User: The target is a BolA family transcriptional regulator from Gammaproteobacteria: MNSRIDIIEQILRQELNIHELIIEDEGHLHKGHKPAKEGKMHLRISIVSDDFIDSSPIQRHQIIYSLLAEFLKDELHALSLELKTIEEMGVD

The starting nanobody is: QVQLVESGGGLVQAGGSLRLSCTASGYISSLHKLAWYRQAPGKERELVAAIYSSGVTIYADSVKGRFTISRDNTKNTVSLQMDSLKPEDTAVYYCNAREKRRGPEPAPSFWGQGTQVTVSS

Here is the predicted structure of the unmutated complex.
């Protein structure tokens, strides 16, 4: 269990109206000279949230980056996001 | 349940400033997100700024650096300070609040009636 991922989940669930949240550690997909050797995480985060209603894709990313700012600074090398509303579920 | 009342709109010359205010009343259990939207004639309503209970703020690119959203949780008030106004900012501005979700349904959302902002050149 990664305590940093647990903290990230806690922040997201506290600040967003979440219907679905999936956090995947993708560190093995970016090995090499990348920050994975420095202990930084590569995460893929999928969120279904009411907070994305009436928000552009860019604004949805801004919400997440703002909520996770401290982690982006020191703990995350890469963050891949899939951000949808309930209405958008199943439309890939 | 929640009623939102906007104030502070009006006519201002380009380069001027306005401060919009929105006060929530009624039974308020937990307001999660407070936001300002705007709609110009013939255009879709767009998000201008939002502020979360944590203090996190989000702005449309077109207003970044000119507008500042803030909230006063003791008075249940959200404000939008609008500086360096442009004719393109002319619109009806709507206050929006969204509660924290409690069940499987989407979180309740409430809208004000809107306040007109007109920026003349």
């Amino acid at each position: 269990m990664n305590s940093r991922i647990d903290i990230i989940e806690q922040i997201l669930r506290q600040e967003l109206n979440i219907h679905e949240l999936i956090i995947e550690d993708e560190g093995h997909l970016h090995k090499g000279h990348k920050p994975a050797k420095e202990g930084k995480m590569h995460l893929r985060i999928s969120i279904v949230s009411d907070d994305f209603i009436d928000s552009s894709p860019i604004q949805r990313h801004q919400i997440i980056y703002s909520l996770l700012a401290e982690f982006l600074k020191d703990e995350l090398h890469a963050l891949s996001l899939e951000l949808k509303t309930i209405e958008e579920m199943g439309v890939d | 349940q929640v009623q939102l009342v906007e104030s502070g709109g009006g006519l201002v010359q380009a380069g001027g400033s306005l401060r919009l205010s929105c006060t929530a009343s009624g039974y308020i259990s937990s307001l999660h997100k407070l936001a300002w939207y705007r709609q110009a004639p013939g255009k879709e309503r767009e998000l201008v700024a939002a502020i979360y209970s944590s203090g996190v703020t989000i702005y449309a690119d077109s207003v970044k650096g000119r507008f500042t959203i803030s909230r006063d949780n003791t008075k249940n008030t959200v404000s939008l300070q609008m500086d360096s106004l442009k004719p393109e900012d002319t619109a009806v501005y709507y206050c929006n609040a969204r509660e924290k979700r409690r069940g499987p349904e989407p979180a309740p959302s409430f809208w004000g009636q809107g306040t007109q902002v007109t920026v003349s050149s």

How does it sit on the target?

Expert: All structures and outcomes here are computed predictions, untested by experiment. Numbering runs sequentially along each chain, without an antibody scheme.

The nanobody's CDR3 hydrogen-bonds along target residues R13 to I18, largely to their backbone, and reaches target D50. In CDR1, H32 and K33 bond to target D51. In CDR2, V56 and I58 rest against L67 and I63 of a target helix, while framework Y37 meets target D54.

User: What does H32Y/S54V do?

Expert: It is predicted to impair binding. H32 hydrogen-bonds to target D51 and the E15 backbone, and S54 in CDR2 to target E15. The mutant cannot be placed reliably. Valine lacks serine's hydroxyl and tyrosine is bulkier than histidine, so either could be responsible.

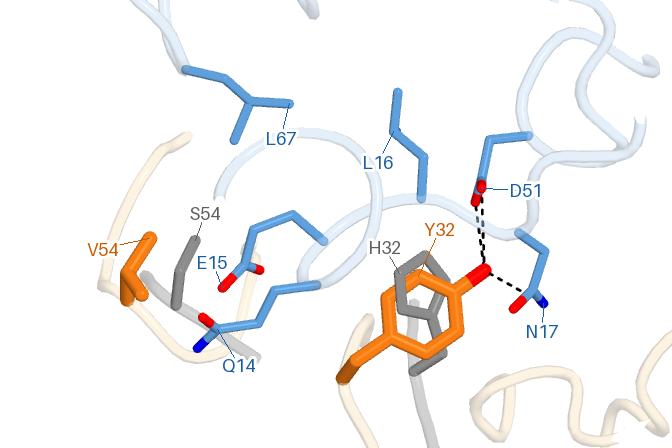
H32Y/S54V near target E15, N17 and D51, with old side chains gray, new ones orange and target residues blue. Throughout, dashed lines are the polar contacts of just the one model drawn; the discussion ignores those that don't recur across predictions.

User: And Y52D/Y59F, in CDR2?

Expert: This is expected to be a weaker binder. Y52 grazes target E15, L16, D51 and I63, and Y59 grazes target Q62. The mutant's placement is uncertain, but aspartate might be repelled by those acidic neighbours.

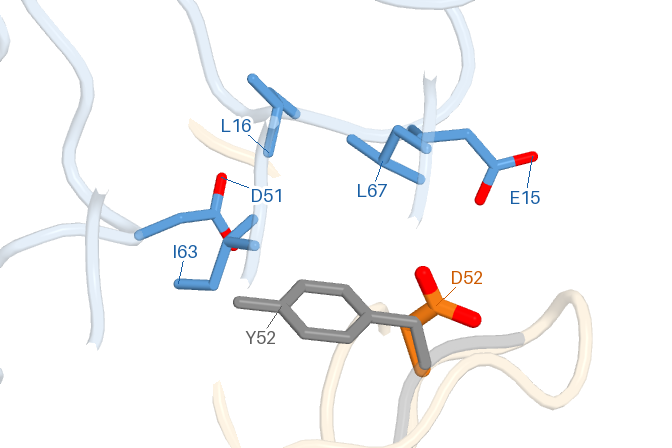
Y52D laid onto the earlier pose, near target E15, D51 and I63.

User: What about K33W/A107L?

Expert: Weaker binding is predicted. K33 bonds to the target's D51 backbone, while A107 in CDR3 nestles against target D50, bonding through its own backbone. No dependable pose emerges, perhaps because the larger side chains do not fit.

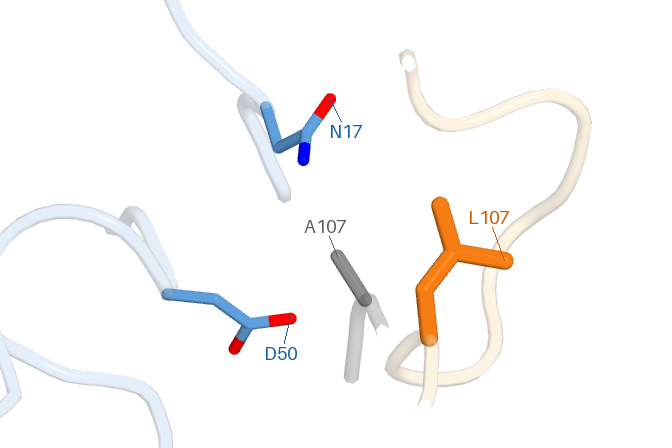
A107L beside target N17 and D50.

User: How does S53A/P106E fare?

Expert: Predicted binding is about unchanged, so the starting design remains the baseline. Binder position 53 loses a faint touch on target E15. E106 packs against target D50 and I53 more than proline does, but repulsion from D50 may cancel the benefit.

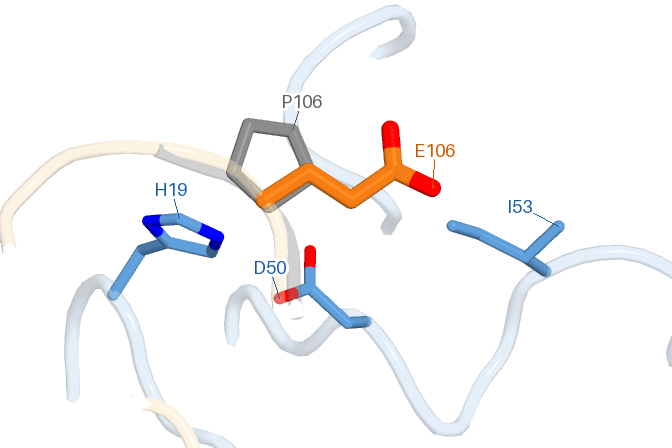
P106E near target H19, D50 and I53.

User: What happens with S53N/K100R?

Expert: It is predicted to improve binding and becomes the baseline. N53 has no lasting contact, and R100 keeps lysine's bonds to the target backbone at Q14 and L16 but not R13. Binder Y52 now leans on target E15. These contacts do not clearly explain the gain.

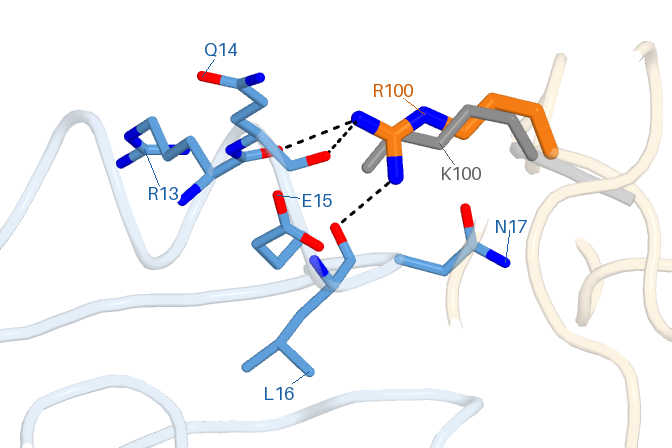
K100R beside target R13, Q14 and L16.

User: And Y59P/R98S?

Expert: The pair is predicted to impair binding. Binder position 59 only skims target Q62 either way. Serine gives up R98's packing against target D50 and I53, and binder A107 stops packing on D50, suggesting that the long arginine supports this patch.

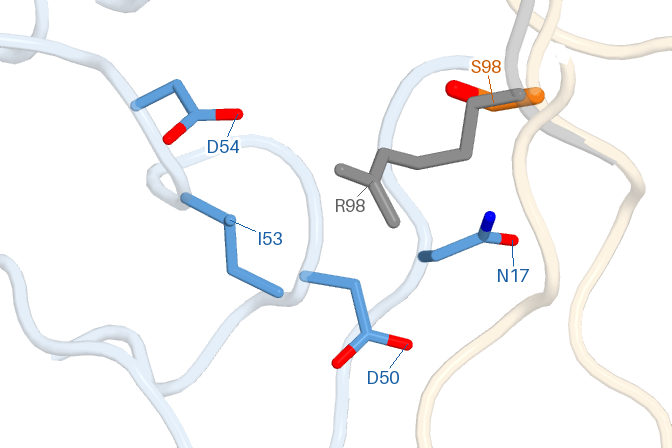
R98S near target D50 and I53.

User: What about R102Q/P106L, in CDR3?

Expert: This mutant is expected to be a stronger binder and is carried forward. Whereas R102 has no stable partner, Q102 hydrogen-bonds to the target backbone at R13, L16 and I18. Its amide can both donate and accept, which plausibly suits exposed backbone. Binder position 106 also shifts from target I86 to D50, so either substitution may contribute.

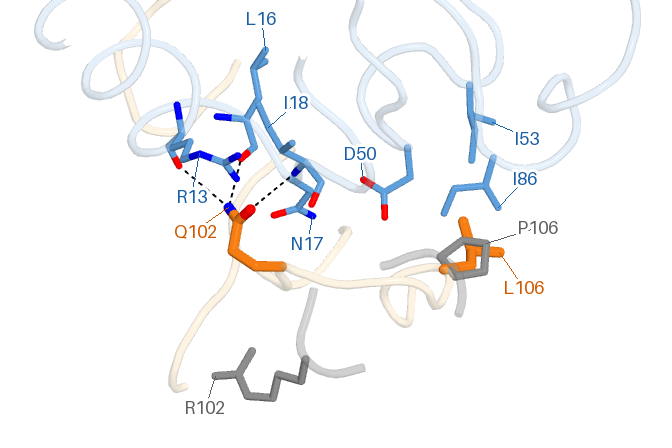
R102Q/P106L with target R13, L16, I18, D50 and I86.

User: How does V56I/E99N compare?

Expert: It is expected to bind more weakly. I56 still meets target S66 and L67, and N99 keeps the backbone bond to target N17. Binder G103 and P104 lose their bonds to target H19 while R101 gains contacts, so CDR3 may have shifted unfavorably.

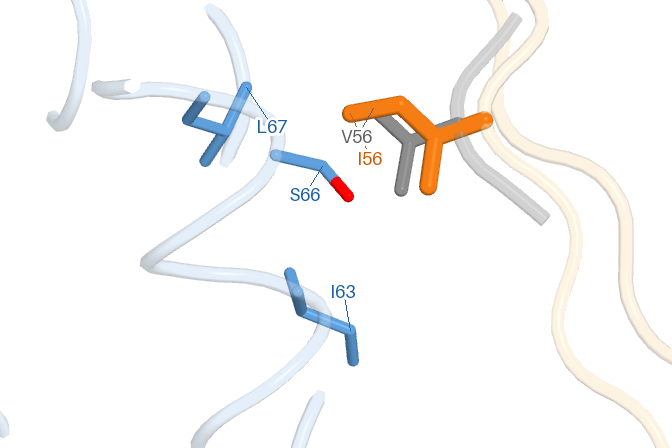
V56I against target I63, S66 and L67.

User: And Y52L/N53R?

Expert: Binding is predicted to improve, making this the baseline. Leucine gives up tyrosine's bond to the target's D51 backbone, and binder position 53 still has no steady partner. Elsewhere, H32 gains packing on target N17 and I58 on target Q59. The nanobody may seat better, though the cause is unclear.

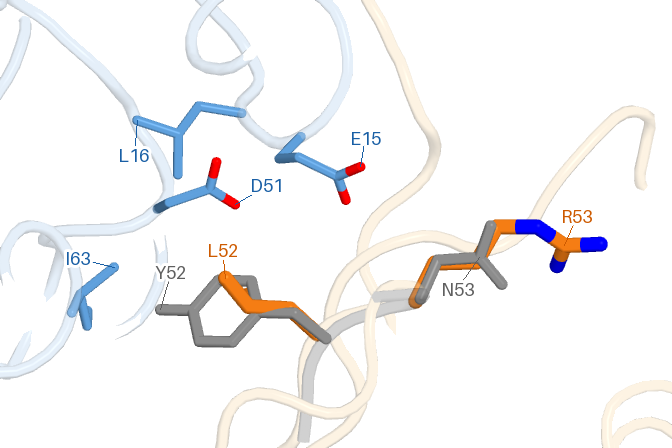
Y52L/N53R near target E15, D51 and I63.

User: What does H32R/L52H do?

Expert: It is predicted to impair binding severely. H32 lies against target N17 and bonds to D51, while L52 brushes a patch including target L16 and I63. The mutant has no trustworthy pose; arginine's length or histidine's polarity might be at fault.

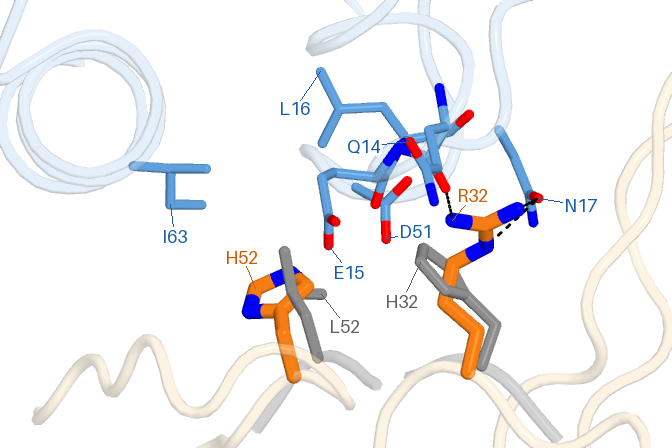
H32R/L52H near target N17, D51 and I63.

User: And Q102V/L106Y?

Expert: A weaker binder is expected. Y106 keeps target D50 and adds I86, but valine cannot form glutamine's side-chain bonds to the target backbone. Binder G103 also loses its bond to target I18. Those losses probably outweigh the added packing.

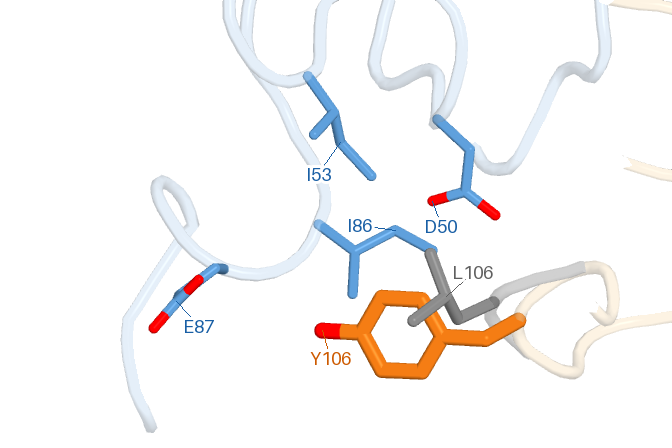
L106Y near target D50 and I86.

User: What about R101N/G103H?

Expert: These substitutions are predicted to impair binding. N101 retains the backbone bond to target N17. H103 loses glycine's backbone bonds to target I18 and H19, and neighbouring Q102 loses its bonds to target L16 and I18. The loop may need glycine's small size or flexibility.

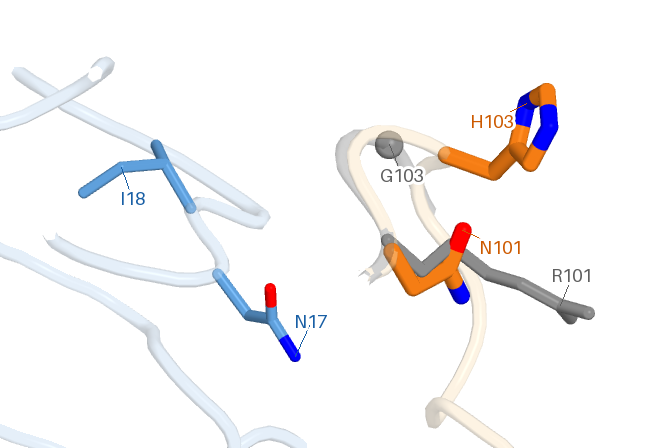
R101N/G103H beside target N17 and I18.

User: How does H32Q/L106P fare?

Expert: Expected binding is much the same, and the baseline stays. Glutamine preserves histidine's contacts with target N17 and D51 and adds a bond to the E15 backbone, while proline loosens the packing on target D50. Both may be neutral, or they may offset each other.

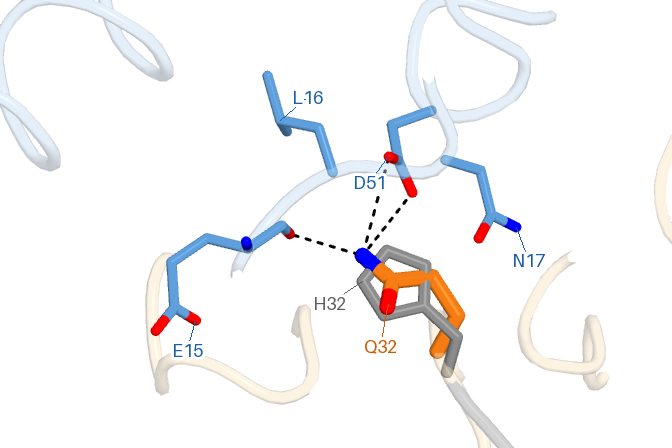
H32Q near target E15, N17 and D51.

User: And H32Y/Q102V?

Expert: This is expected to be a far weaker binder. Y32 packs along target E15 to N17 and bonds to the Q14 backbone, but loses the D51 bond. V102 again forfeits glutamine's bonds. The drop exceeds that of Q102V/L106Y, suggesting that tyrosine is less welcome at 32 than at 106.

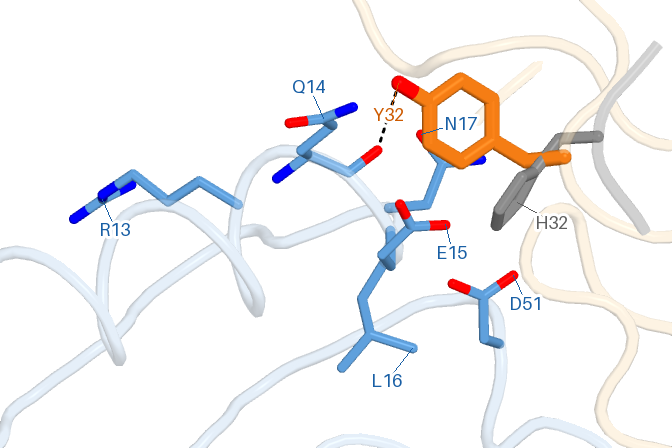
H32Y near target Q14, E15, N17 and D51.

User: What happens with H32D/V56I?

Expert: It is predicted to improve binding, and both substitutions are kept. D32 trades histidine's bond to target D51 for one to N17, despite D51's nearby negative charge. I56 covers target I63, S66 and L67 just as valine does. The new bond may explain the gain, but neither substitution is tested alone.

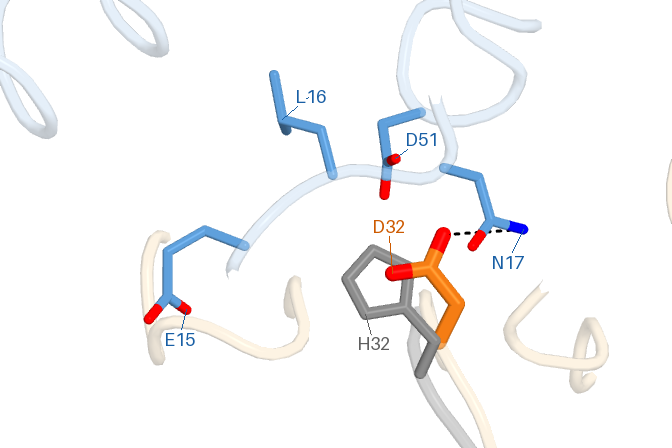
H32D beside target N17 and D51.

User: And Q102W/A107N?

Expert: Much weaker binding is predicted. N107 adds side-chain bonds to target N17 and D50, but tryptophan loses glutamine's hold on the target backbone, and binder E99 and R101 lose their bonds to N17. Extra bulk may displace the loop.

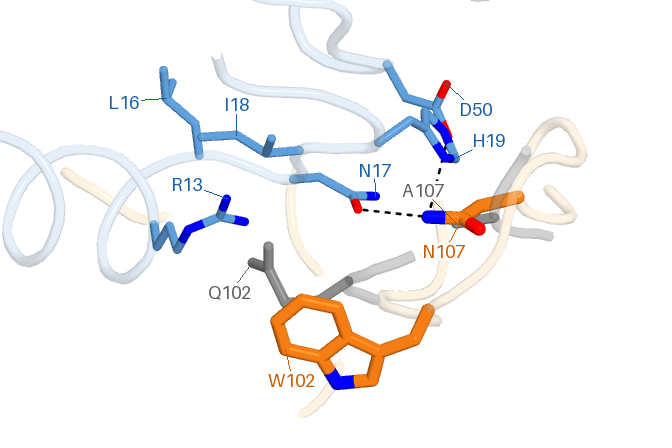
Q102W/A107N near target R13, N17, I18 and D50.

User: What about G103N/A107V?

Expert: The mutant is predicted to impair binding greatly. In the baseline, G103 bonds to target I18 and H19, and A107 to target D50, both through their backbones. No reliable pose is found, possibly because larger side chains prevent that close approach.

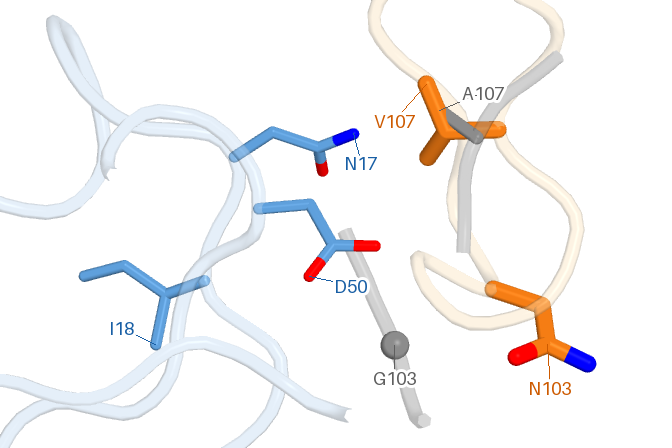
G103N/A107V near target N17, I18 and D50.

User: How does I58T/R101K compare?

Expert: Predicted binding hardly moves, so the baseline stands. Threonine, branched like isoleucine, still rests on target Q59 and I63. K101 keeps the backbone bond to target N17, which does not appear to require arginine.

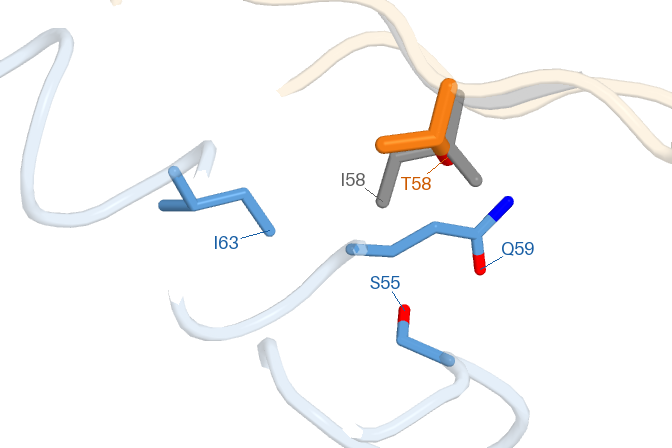
I58T against target Q59 and I63.

User: And D32K/I56N?

Expert: A far weaker binder is expected. D32 bonds to target N17 and I56 covers target I63, S66 and L67, whereas the mutant cannot be placed with confidence. Lysine may be too long despite complementing target D51's charge, and asparagine may be too polar for the helix patch.

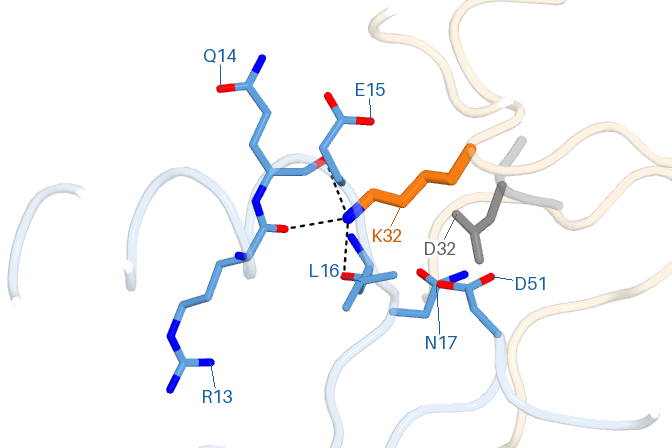
D32K near target E15, N17 and D51.

User: Which design is best overall?

Expert: The one carrying H32D/Y52L/S53R/V56I/K100R/R102Q/P106L, expected to be a far stronger binder than the start: QVQLVESGGGLVQAGGSLRLSCTASGYISSLDKLAWYRQAPGKERELVAAILRSGITIYADSVKGRFTISRDNTKNTVSLQMDSLKPEDTAVYYCNARERRQGPELAPSFWGQGTQVTVSS

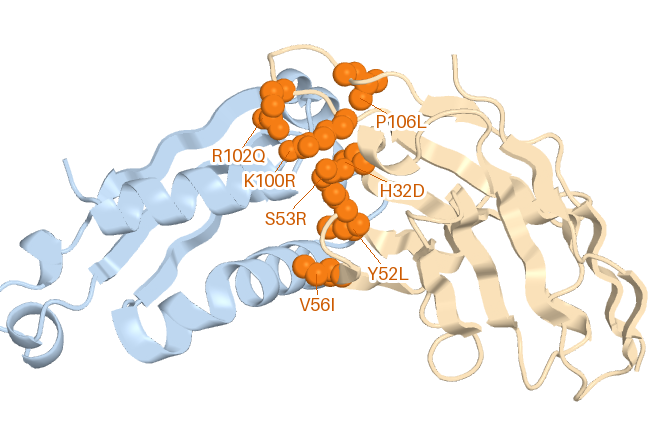
The final complex, with the target pale blue, the binder pale orange and side chains that differ from the start as orange spheres.

User: What does this target want from a binder?

Expert: The predictions favor a CDR3 that hydrogen-bonds closely along target R13 to H19, using glutamine at 102, glycine at 103 and the backbone at 99, 101 and 105. Against target D50, they favor a long R98 and a small A107. Binder position 32 suits a modest polar side chain, with aspartate in the best design, while K33 bonds to the target's D51 and I53 backbone and Y37 to its D54. Aliphatic residues at binder 52, 56 and 58 cover the target helix around I63, with threonine tolerated at 58.

Because the substitutions come in pairs, individual blame is tentative. Still, the predictions argue against tyrosine or long cations at binder 32, serine at 98, hydrophobic replacements at 102 and added bulk at 103 or 107.